Nanobody edits against a Trichomonas vaginalis Orf172 domain protein

The nanobody covered a patch of loops, helices and strands on the bacteriophage T5 Orf172 DNA-binding domain-containing protein of Trichomonas vaginalis, where a proline and a phenylalanine lay among largely polar side chains. All structures and binding outcomes here were predicted by computer, not measured.

Target sequence: MISVAFHGTRAYLIDKSLIPIVLLWLDPVVGYNFITYGSFDTERCSEGLLYIVQKPKDFNTKRYKIGRTYNITQRYDSTVNRVKVVFVNNMRAAETELLEVFEKMYGAPTKGKETFEVDEIDKAIKLFDEVAEKYM

Starting nanobody, numbered sequentially rather than by an antibody scheme: QVQLVESGGGLVQAGGSLRLSCAASGSTISGYTMGWYRQAPGKQRDFLAVIDSDGGTDYADSVKGRFTISRDNAKNTAYLQMNSLKVEDTAVYYCAAFKLGYTGIMYWGQGTQVTVSS

A model of the two together, with the target as the first chain:
């Protein structure tokens, strides 16, 4: 039994097997994420946006960037072409699958950028939609 | 259809300035993102700057602080103010208009030559 303080509030720790239940009482998102995915990483269960974008430096090229965000306008300014943006229920898992699928189809992305050389953007959008649908 | 005509290019000494203009016709630019690109002989076309319909801008690192993009929707014209010009800025400069979205429809001008002498 361990006692901890939360903003001046004292709490008692309980057996490890009950930690997920206590977390559900204190923060249902954290508790749900731990029970469902085995992780306290709330990004895995967070609702958010999955995207294909193209930055101005890459206009008129085959280079496209994919990723996830909970706020596309904060992540990318208005000069970025938002080729496809969809809402998903589990954006980190969705992004992980999307990156794997795109890497298989288009090869390894540009290091650190999640940027792919895409021959036909219409096909990439269909592939994107197939992955995203699993997480809607 | 948007037609774009660049002007204001020419010969300038290093350290000098030029202002390029991109006059649009056939449609208003108010709904378009306008951009400037350049291509030196034997090189690929390089991004320089864009300005969106709301006035948001982005610049390539190589020209940031030296070049300024602007637009005047009433005159249906975009501009590139180029200061502190270097010999390596010598290129053909292209104006572009983008309708952002799924298709990425874009129009290009024919280009204007800028030559920077030492």
């Amino acid at each position: 039994m361990i006692s901890v303080a939360f903003h001046g509030t004292r709490a008692y720790l309980i057996d490890k097997s009950l930690i997920p239940i206590v977390l559900l009482w204190l923060d249902p998102v954290v508790g749900y994420n731990f029970i469902t995915y085995g992780s306290f990483d709330t990004e895995r269960c967070s609702e958010g946006l999955l995207y294909i974008v193209q930055k101005p430096k890459d206009f008129n090229t085959k280079r496209y960037k994919i990723g996830r965000t909970y706020n596309i306008t904060q992540r990318y300014d208005s000069t970025v072409n938002r080729v496809k943006v969809v809402f998903v229920n589990n954006m980190r898992a969705a992004e992980t699958e999307l990156l794997e699928v795109f890497e298989k189809m288009y090869g390894a992305p540009t290091k650190g950028k999640e940027t792919f050389e895409v021959d036909e953007i219409d096909k990439a959008i269909k592939l994107f939609d197939e992955v995203a649908e699993k997480y809607m | 259809q948007v037609q774009l005509v660049e002007s204001g290019g020419g010969l300038v000494q290093a350290g000098g300035s030029l202002r390029l203009s991109c006059a649009a016709s056939g449609s208003t630019i108010s709904g378009y993102t306008m951009g400037w690109y350049r291509q030196a002989p034997g090189k690929q076309r390089d991004f320089l700057a864009v300005i969106d319909s709301d006035g948001g801008t982005d610049y390539a690192d190589s020209v940031k602080g030296r070049f300024t993009i602007s637009r005047d929707n009433a005159k249906n014209t975009a501009y590139l103010q180029m200061n502190s010009l270097k010999v390596e800025d010598t290129a053909v400069y292209y104006c572009a208009a983008f309708k952002l979205g799924y298709t990425g429809i874009m129009y290009w001008g024919q280009g204007t030559q800028v030559t920077v002498s030492s």

The binder's framework Y37 hydrogen-bonded to the backbone of target P56, while F47 rested against target P56 and K57, and W108 against target N60. Of the binder's variable loops, CDR2 covered target P56, S78 and T79, and CDR3 met target F59, N60 and N81. Each candidate was made by editing the best nanobody so far, called the baseline.

Candidate 1 combined D to Q at position 58, L to D at position 100 and Y to H at position 102, and was predicted to diminish binding. Binder D58 had touched target T79, and L100 had lain against target F59 and N81, while Y102 had no steady partner. No reliable pose emerged. A charge beside the phenyl ring may have been costly, but that edit was not isolated.

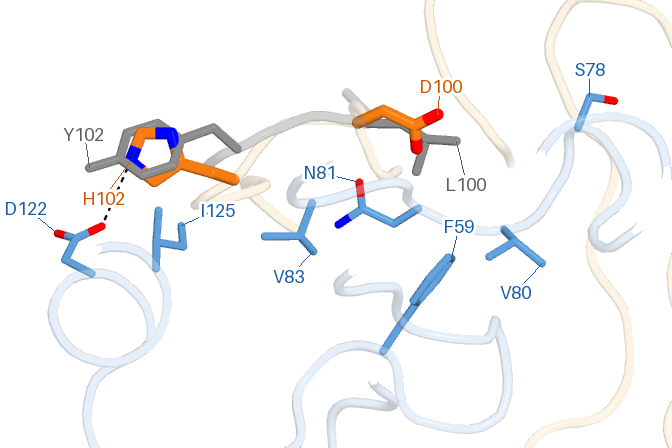
L to D at position 100 and Y to H at position 102 near target F59, N81 and V83, with old side chains gray, new ones orange and target residues blue. Dashes in these pictures mark polar contacts in a single prediction; the text counts only contacts that most of the models share.

Candidate 2, V to M at position 50 with G to N at position 101, was expected to reduce affinity sharply. Binder V50 had sat against target P56 and T79, and the G101 backbone had hydrogen-bonded to target N81. Either larger side chain could have crowded the interface, though the complex was too uncertain to tell.

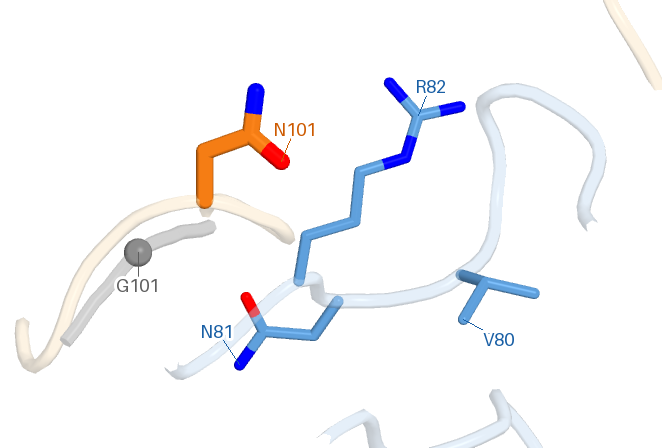
G to N at position 101, overlaid on the baseline pose beside target V80, N81 and R82.

Candidate 3, D to N at position 52 with T to L at position 57, was predicted to boost binding. In CDR2, N52 kept the aspartate's hydrogen bond to target S78 and added one to that residue's backbone, while giving up packing on target T79. Binder position 57 only grazed T79 before and after. An amide can donate a hydrogen bond where a carboxylate cannot, a plausible but unisolated explanation. Both edits were carried forward.

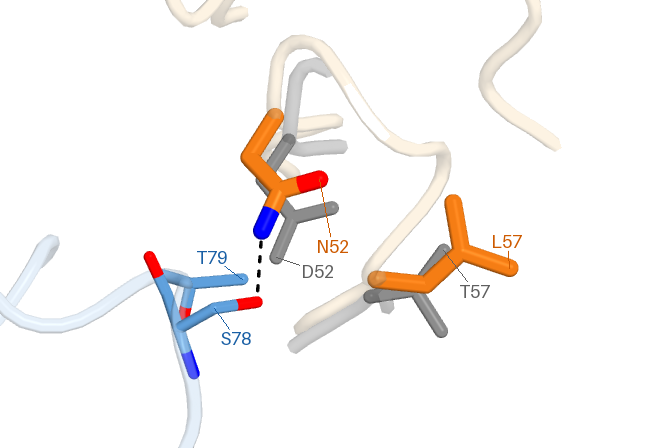
D to N at position 52 and T to L at position 57, with target S78 and T79.

Candidate 4, G to L at position 104, was expected to enhance affinity. The CDR3 glycine had made no lasting contact, whereas leucine joined binder F98 and L100 against target F59, probably burying more of its nonpolar ring. This became the baseline.

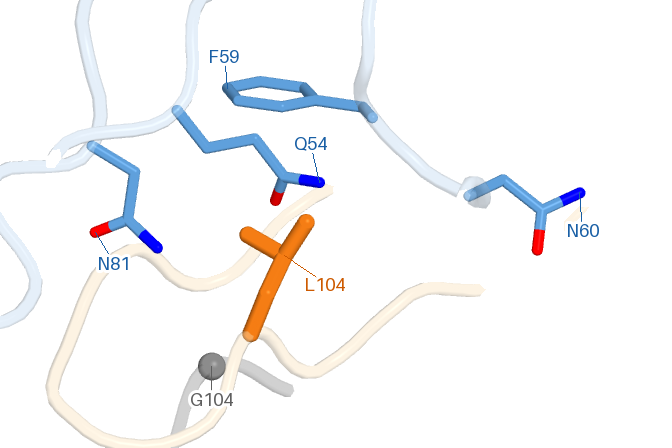
G to L at position 104, with target Q54, F59, N60 and N81.

Candidate 5 paired D to N at position 58 with L to I at position 104 and was predicted to be strongly deleterious. The old side chains had met target T79 and F59, respectively. Without a dependable pose, the fit of the differently branched isoleucine could not be judged.

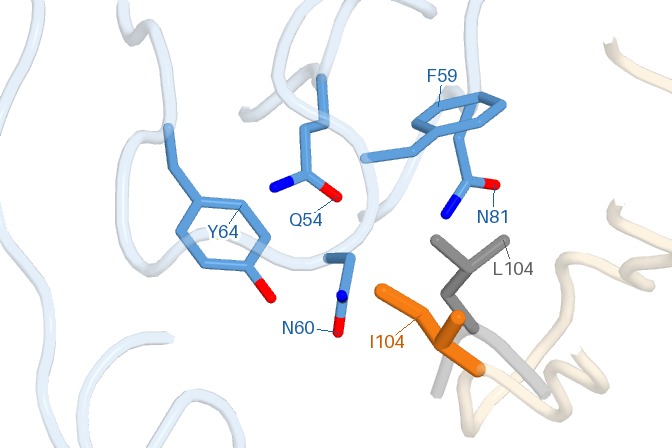
L to I at position 104, overlaid on the baseline pose near target F59, N60 and N81.

Candidate 6, D to N at position 58 alone, was predicted to diminish binding greatly. Aspartate had rested on target T79, and its neutral counterpart gave no trustworthy pose, a result that contact did not explain. This edit could have accounted for the previous loss without any contribution from isoleucine.

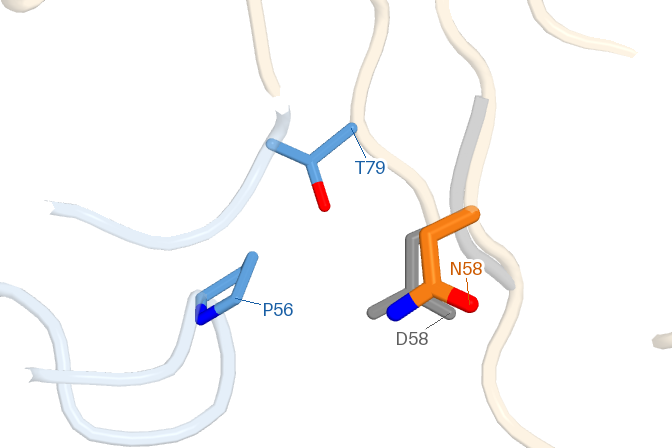
D to N at position 58, overlaid on the baseline pose beside target P56 and T79.

Candidate 7, I to K at position 105, was predicted to be neutral. Neither CDR3 side chain engaged the target steadily, which may explain why a charge was tolerated, although binder M106 lost its contact with target N60. The baseline stood.

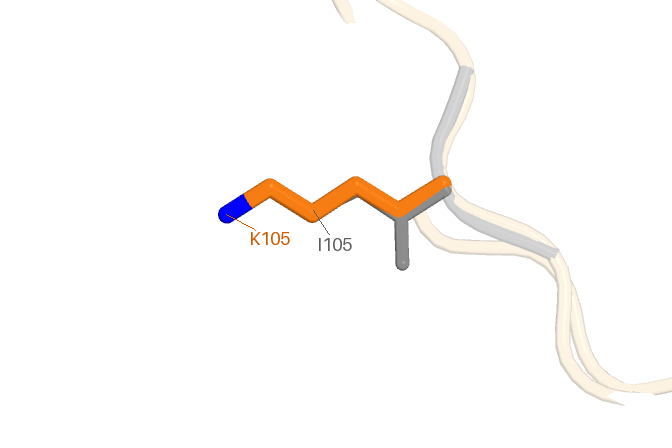
I to K at position 105, with no target residue near enough to draw.

Candidate 8 carried N to Y at position 52, G to Y at position 101 and L to S at position 104, and was expected to reduce affinity severely. The replaced residues had hydrogen-bonded to target S78 and N81 and covered target F59. The binder could not be placed with confidence, so added bulk and lost nonpolar contact both remained possible causes.

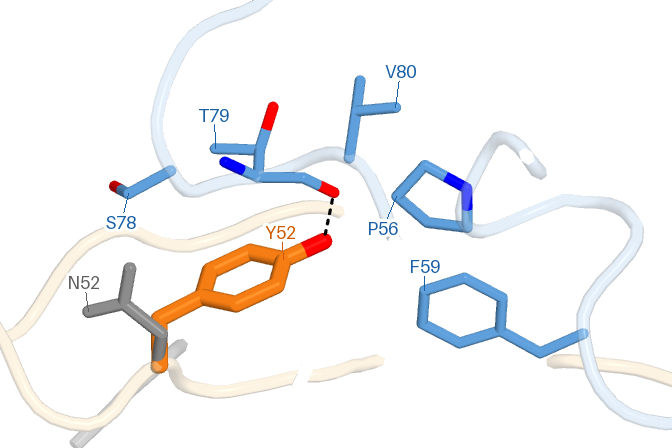
N to Y at position 52, near target S78, T79 and V80.

Candidate 9, with F to W at position 98, G to S at position 101 and T to Q at position 103, was predicted to be highly deleterious. Binder W98 still met target F59, now joined by M106, and position 103 still skimmed target D122. Binder S101, however, only brushed target N81, suggesting that the lost backbone hydrogen bond contributed.

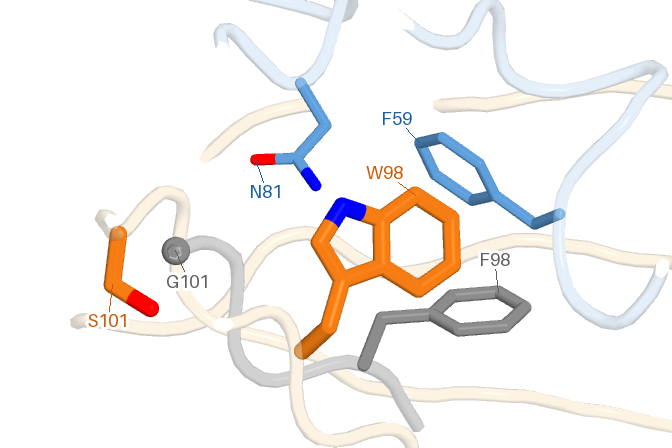
G to S at position 101 and F to W at position 98, with target F59 and N81.

Candidate 10 brought together D to L at position 54, L to T at position 100 and G to K at position 101, and was predicted to diminish binding sharply. Binder T100 left target F59, bonding to the target's S78 backbone and lying against its V80 and N81. Binder K101 lost the bond to N81, and L54 lost a faint touch on S78. Although binder T33 gained contacts, N52 lost its bond to the S78 backbone, and D58 and M106 lost their packing. The interface appeared to have shifted unfavorably.

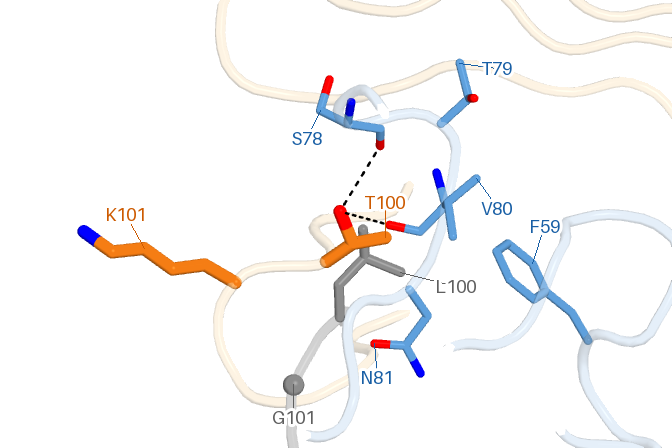
L to T at position 100 and G to K at position 101, near target F59, S78, V80 and N81.

Candidate 11, K to E at position 99 with I to K at position 105, was expected to leave affinity about unchanged. Neither CDR3 position had a steady target partner before or after, consistent with tolerance of even a charge reversal. The edits were not kept.

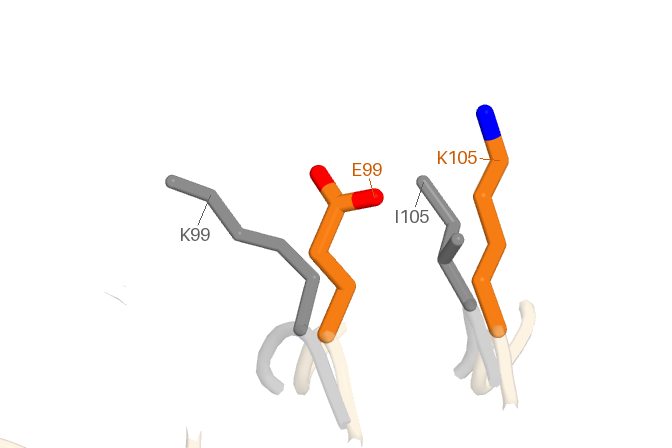
K to E at position 99 and I to K at position 105, with no target residue within drawing range.

Candidate 12, T to G at position 103, was predicted to be neutral. Threonine's glancing contact with target D122 disappeared and had apparently contributed little. The baseline was retained.

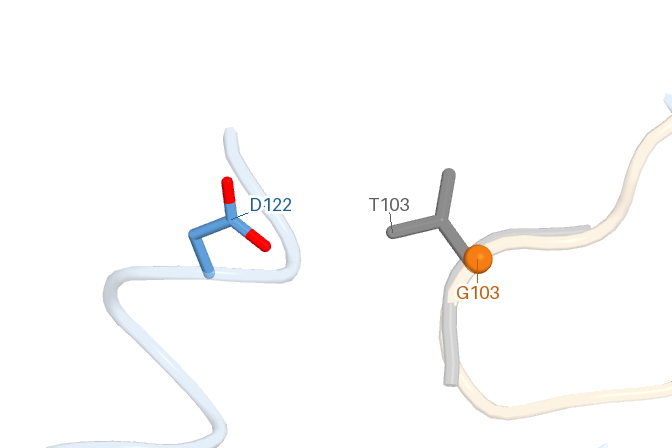
T to G at position 103, with target D122.

Candidate 13 combined V to P at position 50, G to N at position 101 and Y to W at position 102, and was expected to reduce affinity greatly. In the baseline, V50 met target P56 and T79, G101 bonded to target N81, and Y102 now leaned on target I125. No credible pose resulted. Proline might have distorted the backbone, or the larger CDR3 residues might have fitted poorly.

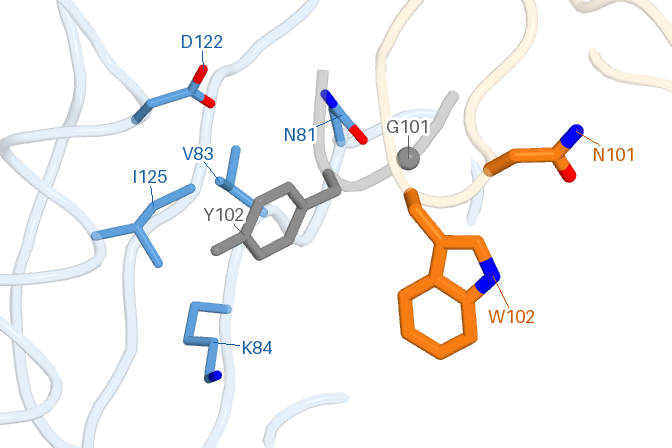
Y to W at position 102 and G to N at position 101, overlaid on the baseline pose near target N81, V83 and I125.

Candidate 14, L to S at position 104, was predicted to be deleterious. Serine traded leucine's packing against target F59 for a hydrogen bond to target N81. Together with candidate 4, this suggested that covering the ring mattered more here than adding a polar contact.

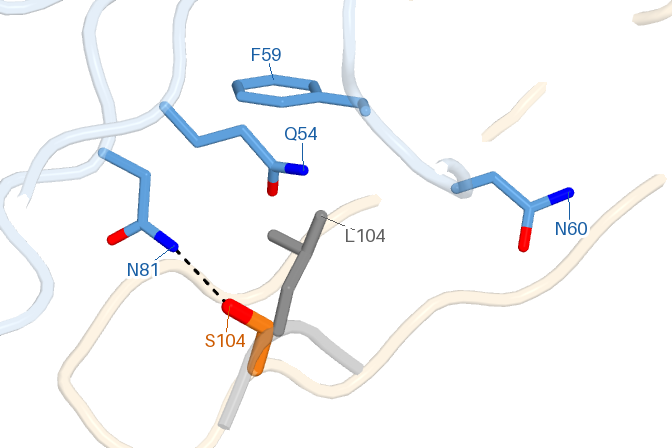
L to S at position 104, with target Q54, F59, N60 and N81.

Candidate 15 carried D to G at position 54, D to N at position 58 and M to S at position 106, and was predicted to be beneficial. Binder G54 gave up a marginal contact with target S78. Binder N58 stayed against target T79 and hydrogen-bonded to both it and target D77, an acid better suited to an amide than to another carboxylate. Binder S106 replaced packing on target N60 with a hydrogen bond, and L104 also reached target N81. Since N58 alone had fared so badly, its value seemed to depend on one or both companions, perhaps through a more flexible CDR2. All three edits entered the baseline.

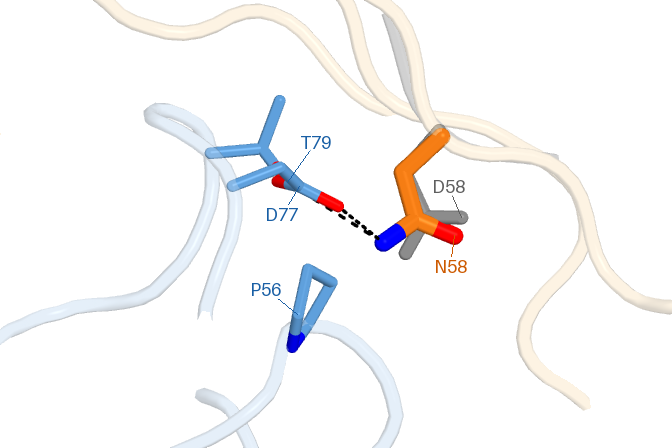
D to N at position 58, with target P56, D77 and T79.

Candidate 16, L to F at position 57 with G to L at position 101, was expected to reduce affinity. Binder F57 still only grazed target T79, and L101 kept the backbone bond to target N81. Elsewhere, binder N58 lost its bond to target T79, Y102 left target V83, and L104 left target N81, so the added bulk may have unsettled other contacts.

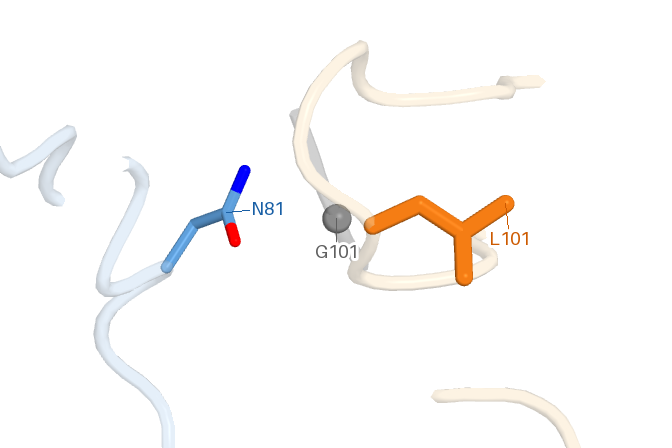
G to L at position 101, with target N81.

Candidate 17, with N to Y at position 58, F to Y at position 98 and K to E at position 99, was predicted to diminish binding severely. Binder Y58 lay against target P56 and T79 without the amide's hydrogen bonds. Binder Y98 stayed on target F59 and bonded to target N60, while E99 remained unengaged. Framework Y37 and R45 lost their bonds to the backbone of target P56 and F59, and binder L104 left target N81. These losses probably outweighed the gains.

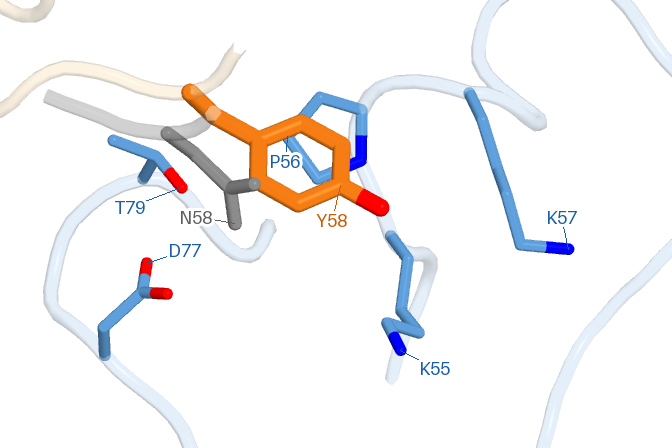
N to Y at position 58, near target P56, D77 and T79.

Candidate 18, N to Y at position 58 with L to G at position 104, was predicted to be deleterious. Tyrosine again exchanged hydrogen bonds to target D77 and T79 for added packing on target P56. Glycine lost leucine's contacts with target F59 and N81, and binder Y102 left target V83. Either edit could have been responsible.

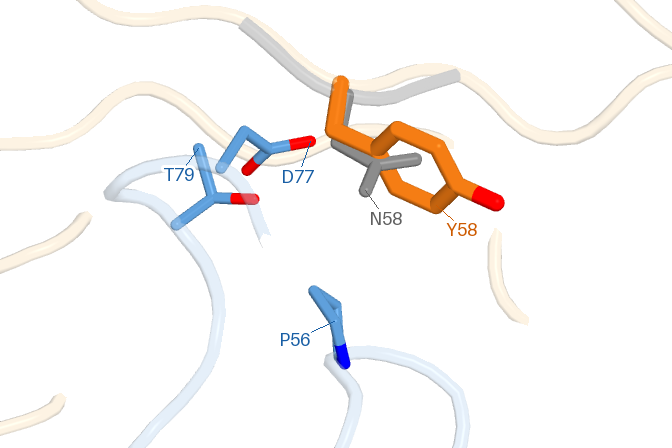
N to Y at position 58, with target P56, D77 and T79.

Candidate 15 was the best overall, with a confidently modelled interface and far better predicted binding than the start. Its new residues were N52, G54, L57, N58, L104 and S106.

Final sequence: QVQLVESGGGLVQAGGSLRLSCAASGSTISGYTMGWYRQAPGKQRDFLAVINSGGGLNYADSVKGRFTISRDNAKNTAYLQMNSLKVEDTAVYYCAAFKLGYTLISYWGQGTQVTVSS

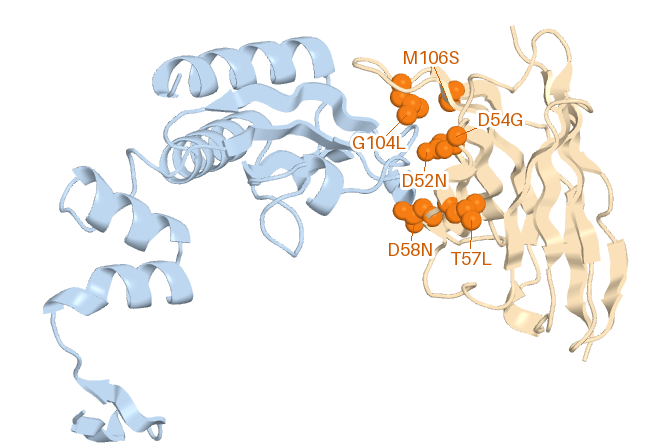
The final complex, with the target pale blue, the binder pale orange and side chains that differ from the start as orange spheres.

The predictions favored nonpolar cover for target F59 from binder F98, L100 and L104, with the clearest evidence for leucine at 104. Along the target's polar loops they favored compact hydrogen-bonding side chains: binder N52 for target S78, N58 for target D77 and T79, and S106 for target N60. These arrived in combinations, and N58 was favored only alongside G54 and S106. Binder Y37, R45, F47, V50 and W108 held the stretch from target P56 to N60, G101 offered its backbone to target N81, and aromatic Y102 covered target V83 and I125. Binder positions 99, 103 and 105 tolerated some change. The predictions disfavored serine or glycine at 104 and asparagine at 58 on its own. They also went against every candidate that put tyrosine at 58, made position 100 polar, or replaced V50 or G101, although none of those edits was tried alone.